# Side-chain changes in a minibinder against a DUF3168 domain-containing protein

The target was a DUF3168 domain-containing protein from Pseudomonadota.

Target sequence: MRAGRKLRVMVIARIEAAVPALAGRVYDRPTEKAAAPYAALGPSDWRPDDAECIAGRVISLQIDVWEKTESKGALEDLTDDVAACLKGWADTDALTMHPIEIALVRVMDDPDPDWVHGVVQIEVEAEE

Starting binder: SVFAELGGNFASAEEMYDIFARLITEEFNRYKAGEVSREELVVFLQEGRSYFWYYSYLMKYKQGKPEEYERKLREMWELIREIYKAIR

All structures and binding effects described here came from computation, not from experiment.

Design 1. In the binder's third helix, valine 42 and valine 43 were both changed to leucine. Val42 had grazed target Asp112 and Trp115, while Val43 had rested on target Pro30 and Thr31. Predicted binding was about the same, so the starting binder remained the reference. Leu43 kept both partners and Leu42 made no steady contact, suggesting that the extra bulk added little.

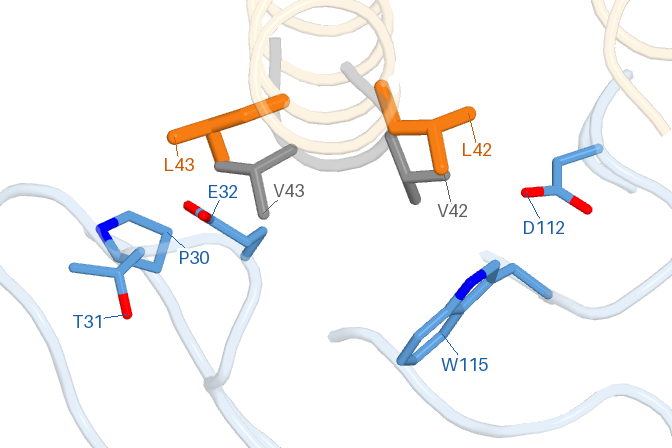
Valines 42 and 43 to leucine near target Pro30, Thr31, Asp112 and Trp115, with old side chains gray, new ones orange and target residues blue. Each close-up shows one of several predicted models, with close polar atoms joined by dashes; some don't hold up in repeat predictions, and the text doesn't count them.

Design 2. Binder tyrosine 51, which lay against target Gly42 and Pro43, was changed to threonine. This design was predicted to bind about as well as the reference and was not kept. Thr51 reached only Pro43, and binder Trp77 lost touch with target Asp109.

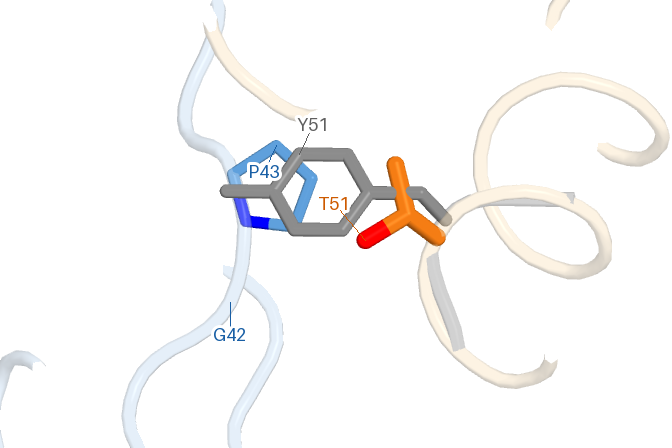
Tyrosine 51 to threonine, with target Gly42 and Pro43.

Design 3. In the binder's fourth helix, tryptophan 77 was changed to arginine. Its rings had covered a target loop at Asp109, Asp110 and Pro111. The design was predicted to bind worse and was dropped. It could not be placed reliably on the target, but this acidic loop may favor an aromatic face over an opposite charge.

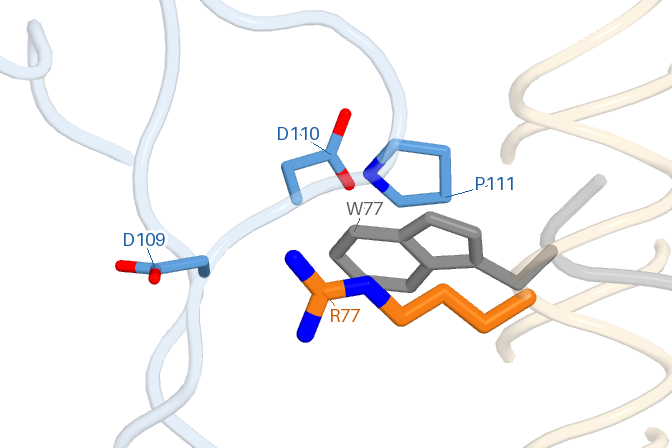
Tryptophan 77 to arginine, with target Asp109, Asp110 and Pro111.

Design 4. Binder serine 50 was changed to arginine, and arginine 81 to glutamate. Ser50 had hydrogen-bonded to target Gln62 and Asp64, and Arg81 had brushed target Pro111. Predicted binding was worse, and the reference stood. No dependable complex emerged. Arginine may have crowded the serine's site, though either change could have been responsible.

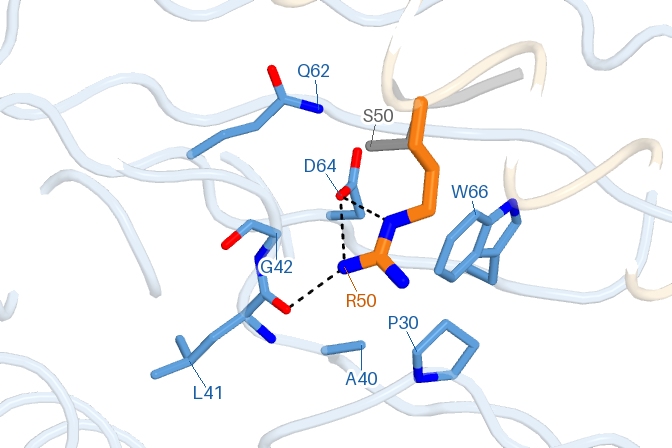
Serine 50 to arginine, with target residues including Gln62, Asp64 and Trp66.

Design 5. Leucine 73, in the binder's fourth helix and without a steady target contact, was changed to phenylalanine. The prediction hardly moved, and leucine stayed. Phe73 only skimmed target Met108, probably too lightly to matter.

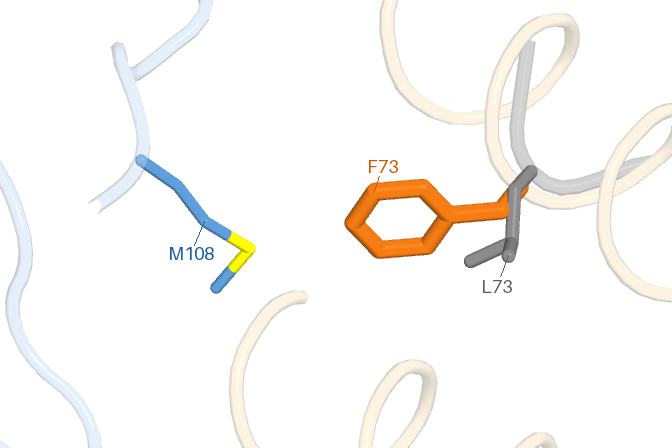
Leucine 73 to phenylalanine, with target Met108.

Design 6. Binder glutamate 39 was changed to aspartate, and tyrosine 57 to phenylalanine. Glu39 had just reached target Glu32, and Tyr57 had leaned on target Gln121. With predicted binding essentially level, neither change was kept. Asp39 sat against Glu32, and Phe57 added target Leu104 while retaining Gln121. Both changes largely preserved the original chemistry, which may explain the result.

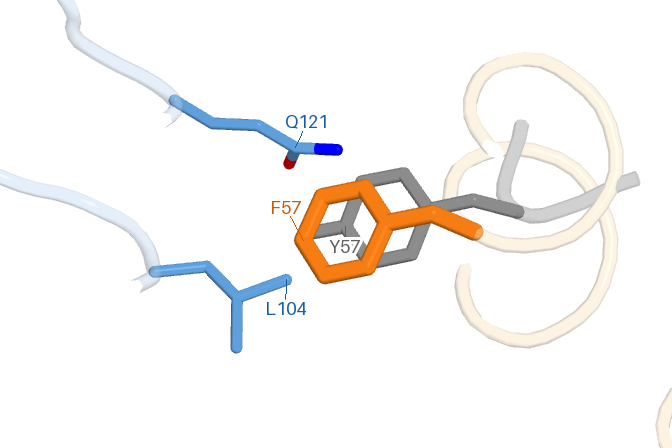
Tyrosine 57 to phenylalanine, with target Leu104 and Gln121.

Design 7. Binder tyrosine 57, resting on Gln121 in a target strand, was changed to glutamate. The design was predicted to bind better and became the reference. Glu57 had no steady partner, but nearby binder Tyr54 gained a hydrogen bond to target Asp45. The benefit may have been indirect, with Tyr54 settling better once the neighboring ring was gone.

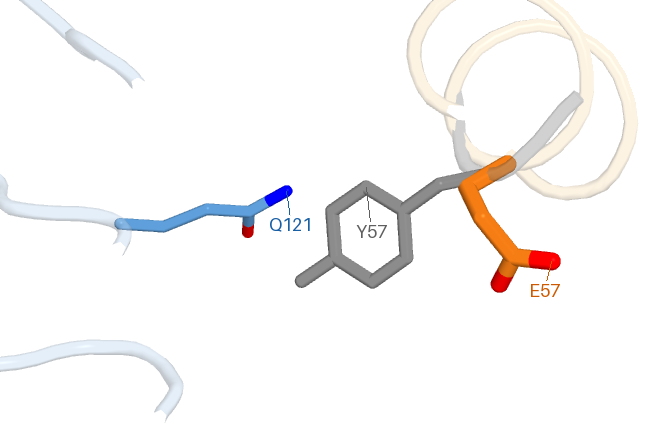
Tyrosine 57 to glutamate, with target Gln121.

Design 8. Binder tyrosine 54 was changed to isoleucine. It had nestled among target Pro43, Asp45, Gln62 and Gln121, hydrogen-bonding to Asp45 and Ser60. Predicted to bind far worse, this design was set aside. Its placement was uncertain, but isoleucine has neither the flat ring nor the hydroxyl that this partly polar site seemed to need.

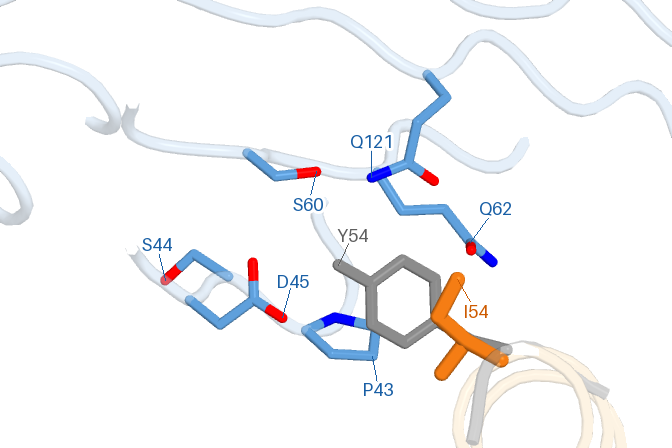
Tyrosine 54 to isoleucine, with target Pro43, Asp45, Ser60, Gln62 and Gln121.

Design 9. Binder tyrosine 51 was changed to arginine. In the current reference it touched target Gly42 and Pro43 and hydrogen-bonded to the Gly42 backbone. The prediction was for far worse binding, so tyrosine stayed. No trustworthy arrangement was found. Since threonine had been tolerated earlier, arginine's length or charge was a likelier cause than loss of the ring alone.

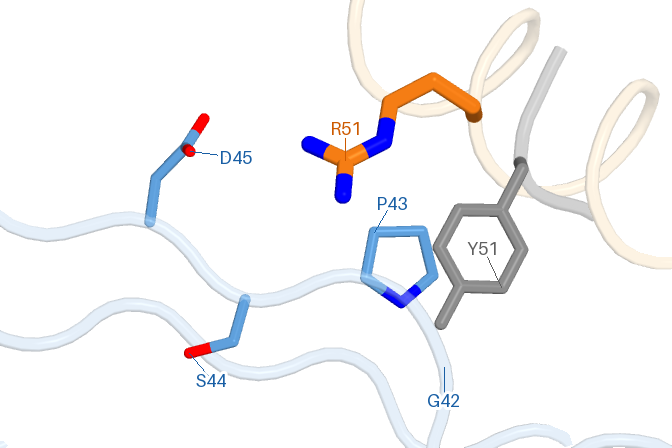
Tyrosine 51 to arginine, with target Gly42, Pro43, Ser44 and Asp45.

Design 10. Binder valine 43 was changed to tyrosine, and glutamine 46 to isoleucine. Val43 had contacted target Pro30 and Thr31, while Gln46 had hydrogen-bonded to target Tyr38 and lain against Trp66. This design was predicted to bind far worse and was discarded. Its contacts could not be established. Crowding at position 43, a lost hydrogen bond at 46, or both could have been the cause.

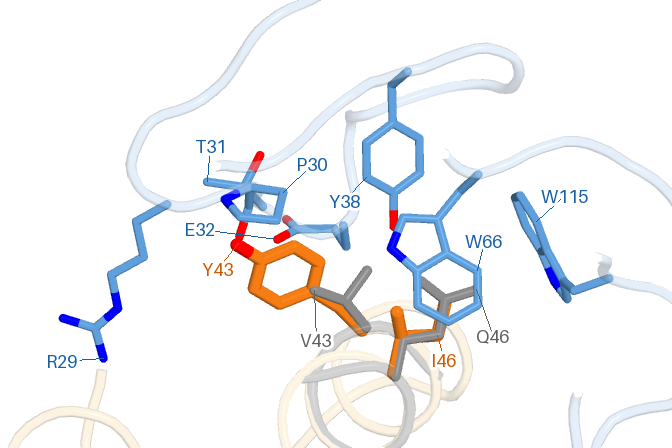
Valine 43 to tyrosine and glutamine 46 to isoleucine, overlaid on the reference's pose, with target Pro30, Thr31, Tyr38 and Trp66.

Design 11. Binder glutamate 39 was changed to aspartate, and tryptophan 77 to arginine. Glu39 had touched target Glu32, and Trp77 had spanned target Asp109 to Pro111. Binding was predicted to be worse, leaving the reference in place. Asp39 scarcely reached Glu32, while Arg77 touched Pro111 and hydrogen-bonded to the Asp109 backbone. Arginine was the likelier culprit, given its effect alone in design 3.

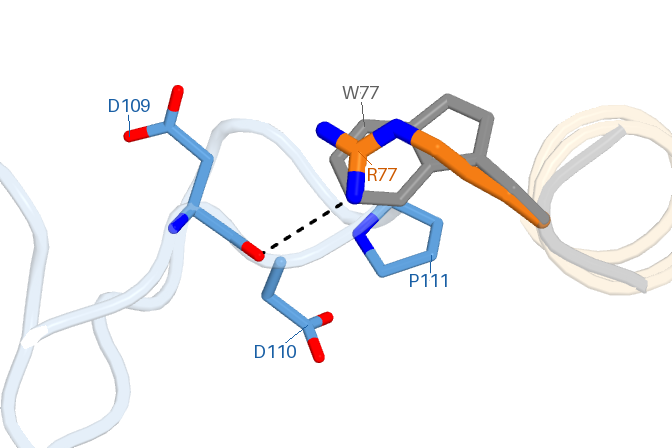
Tryptophan 77 to arginine, beside target Asp109, Asp110 and Pro111.

Design 12. Binder tryptophan 77, on that same target loop, was changed to tyrosine. There was little difference in predicted binding, and tryptophan was retained. Tyr77 held target Asp110 and Pro111 but not Asp109, and binder Tyr54 lost its hydrogen bond to target Asp45. A smaller aromatic ring apparently covered enough of the loop.

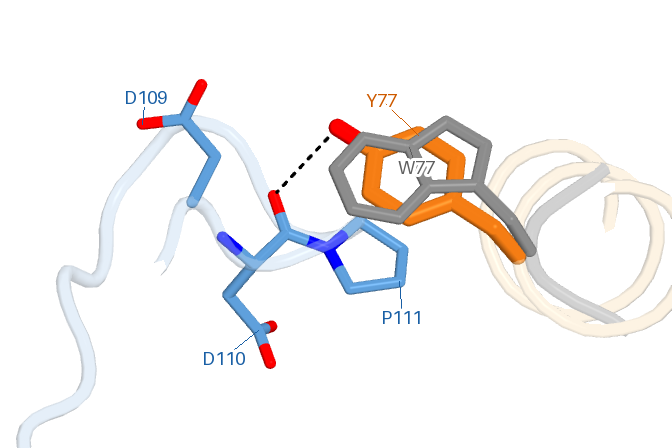
Tryptophan 77 to tyrosine, with target Asp109, Asp110 and Pro111.

Design 13. Binder tyrosine 51, which met target Gly42 and Pro43, was changed to glutamine. The design was predicted to bind worse and went no further. Gln51 kept Pro43 but lost Gly42, including the backbone hydrogen bond. Threonine had fared better with the same contact, albeit against an earlier reference, so contacts alone did not explain this. Glutamine's flexibility may have contributed.

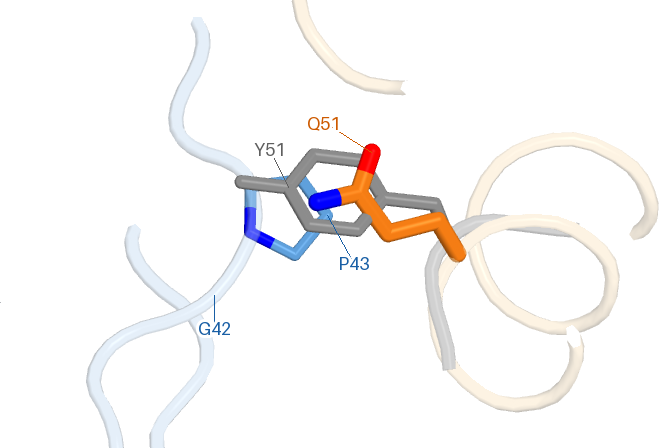
Tyrosine 51 to glutamine, with target Gly42 and Pro43.

Design 14. Binder tyrosine 54 was changed to histidine, and tyrosine 84 to glycine. Tyr54 had hydrogen-bonded to target Asp45 and Ser60, and Tyr84 had covered target Pro111 and Asp112. Far worse binding was predicted, and both tyrosines stayed. The complex could not be modelled with confidence. Histidine may have been too short, and glycine removes a side chain and can loosen a helix, but the two effects were not separated.

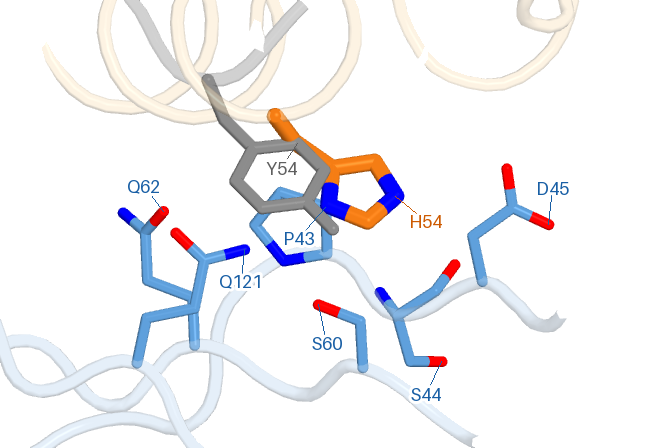
Tyrosine 54 to histidine, with target Pro43, Asp45, Ser60, Gln62 and Gln121.

Design 15. Binder tryptophan 53 was changed to isoleucine. It had stretched across the target's strands at Gln62, Leu104, Arg106 and Met108. Predicted to bind better, this design became the reference. Ile53 sat on target Met108 and Val119, a nonpolar patch that may suit a compact branched side chain. Contacts also shifted along the helix: binder Gln46 traded target Trp66 for Pro30, and binder Glu39 replaced Glu40 near the like-charged target Glu32.

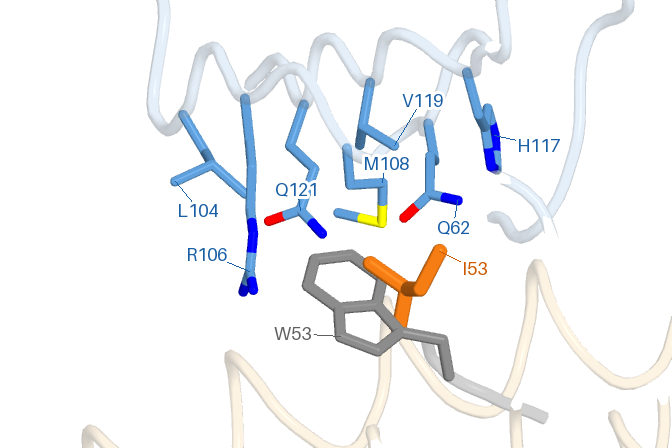
Tryptophan 53 to isoleucine, with target Gln62, Leu104, Arg106, Met108 and Val119.

Design 16. Binder arginine 49 was changed to tryptophan, and tyrosine 61 to lysine. Arg49 had formed a salt bridge with target Asp110 and touched Pro111, whereas Tyr61 had no steady partner. The design was predicted to bind better, and both changes were kept. Trp49 gave up the salt bridge but lay on target Met108 and Pro111 and hydrogen-bonded to His117. Lys61 formed a salt bridge with target Glu123, and binder Arg81 gained a hydrogen bond to the Pro111 backbone. The broader packing, the new charge pair or both may have helped.

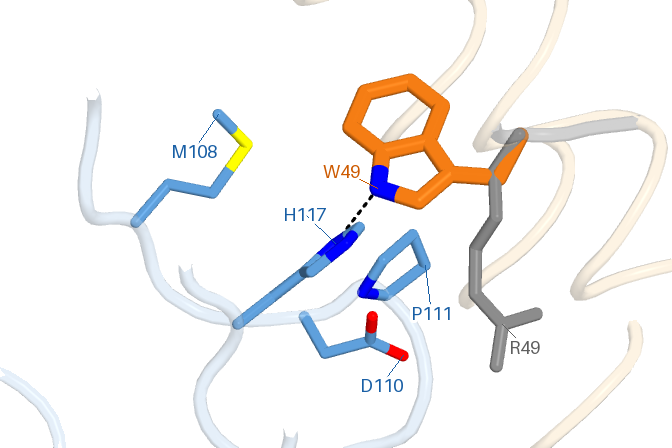
Arginine 49 to tryptophan, with target Met108, Asp110, Pro111 and His117.

Design 16 was the best overall and was predicted to bind far better than the start. It carried arginine 49 to tryptophan, tryptophan 53 to isoleucine, tyrosine 57 to glutamate and tyrosine 61 to lysine.

Final binder: SVFAELGGNFASAEEMYDIFARLITEEFNRYKAGEVSREELVVFLQEGWSYFIYYSELMKKKQGKPEEYERKLREMWELIREIYKAIR

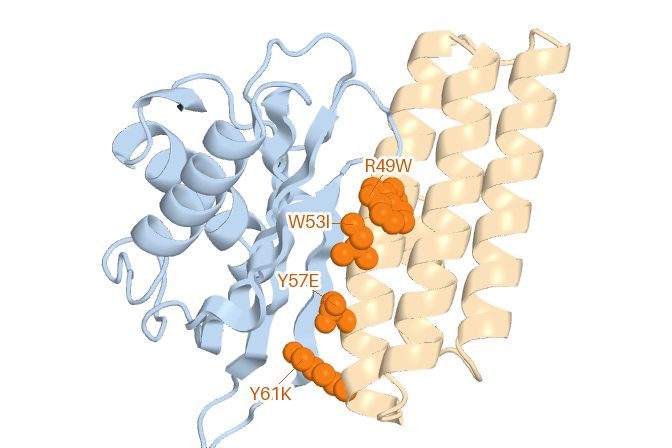
The final complex, with the target pale blue, the binder pale orange and side chains that differ from the start as orange spheres.

The predictions favored a binder whose third helix matched both the polar and nonpolar parts of the target's strands. On the polar side, binder Gln46, Ser50 and Tyr54 hydrogen-bonded to target Tyr38, Asp64 and Asp45, respectively. Around target Met108, the best design placed a compact nonpolar residue at 53 and a large aromatic one at 49. Its Glu57 and Lys61 formed salt bridges with target Arg106 and Glu123, although Lys61 and Trp49 were only tested together. Against the target's Pro111 loop, the predictions favored an aromatic ring at binder position 77, with Ile80, Arg81 and Tyr84 also in contact.

They disfavored isoleucine at binder position 54, arginine at 77, and long, flexible polar side chains at 51, where tyrosine or threonine served. On the weaker evidence of paired changes, they also argued against added bulk at 43 or 50, histidine at 54, and the loss of Gln46 or Tyr84.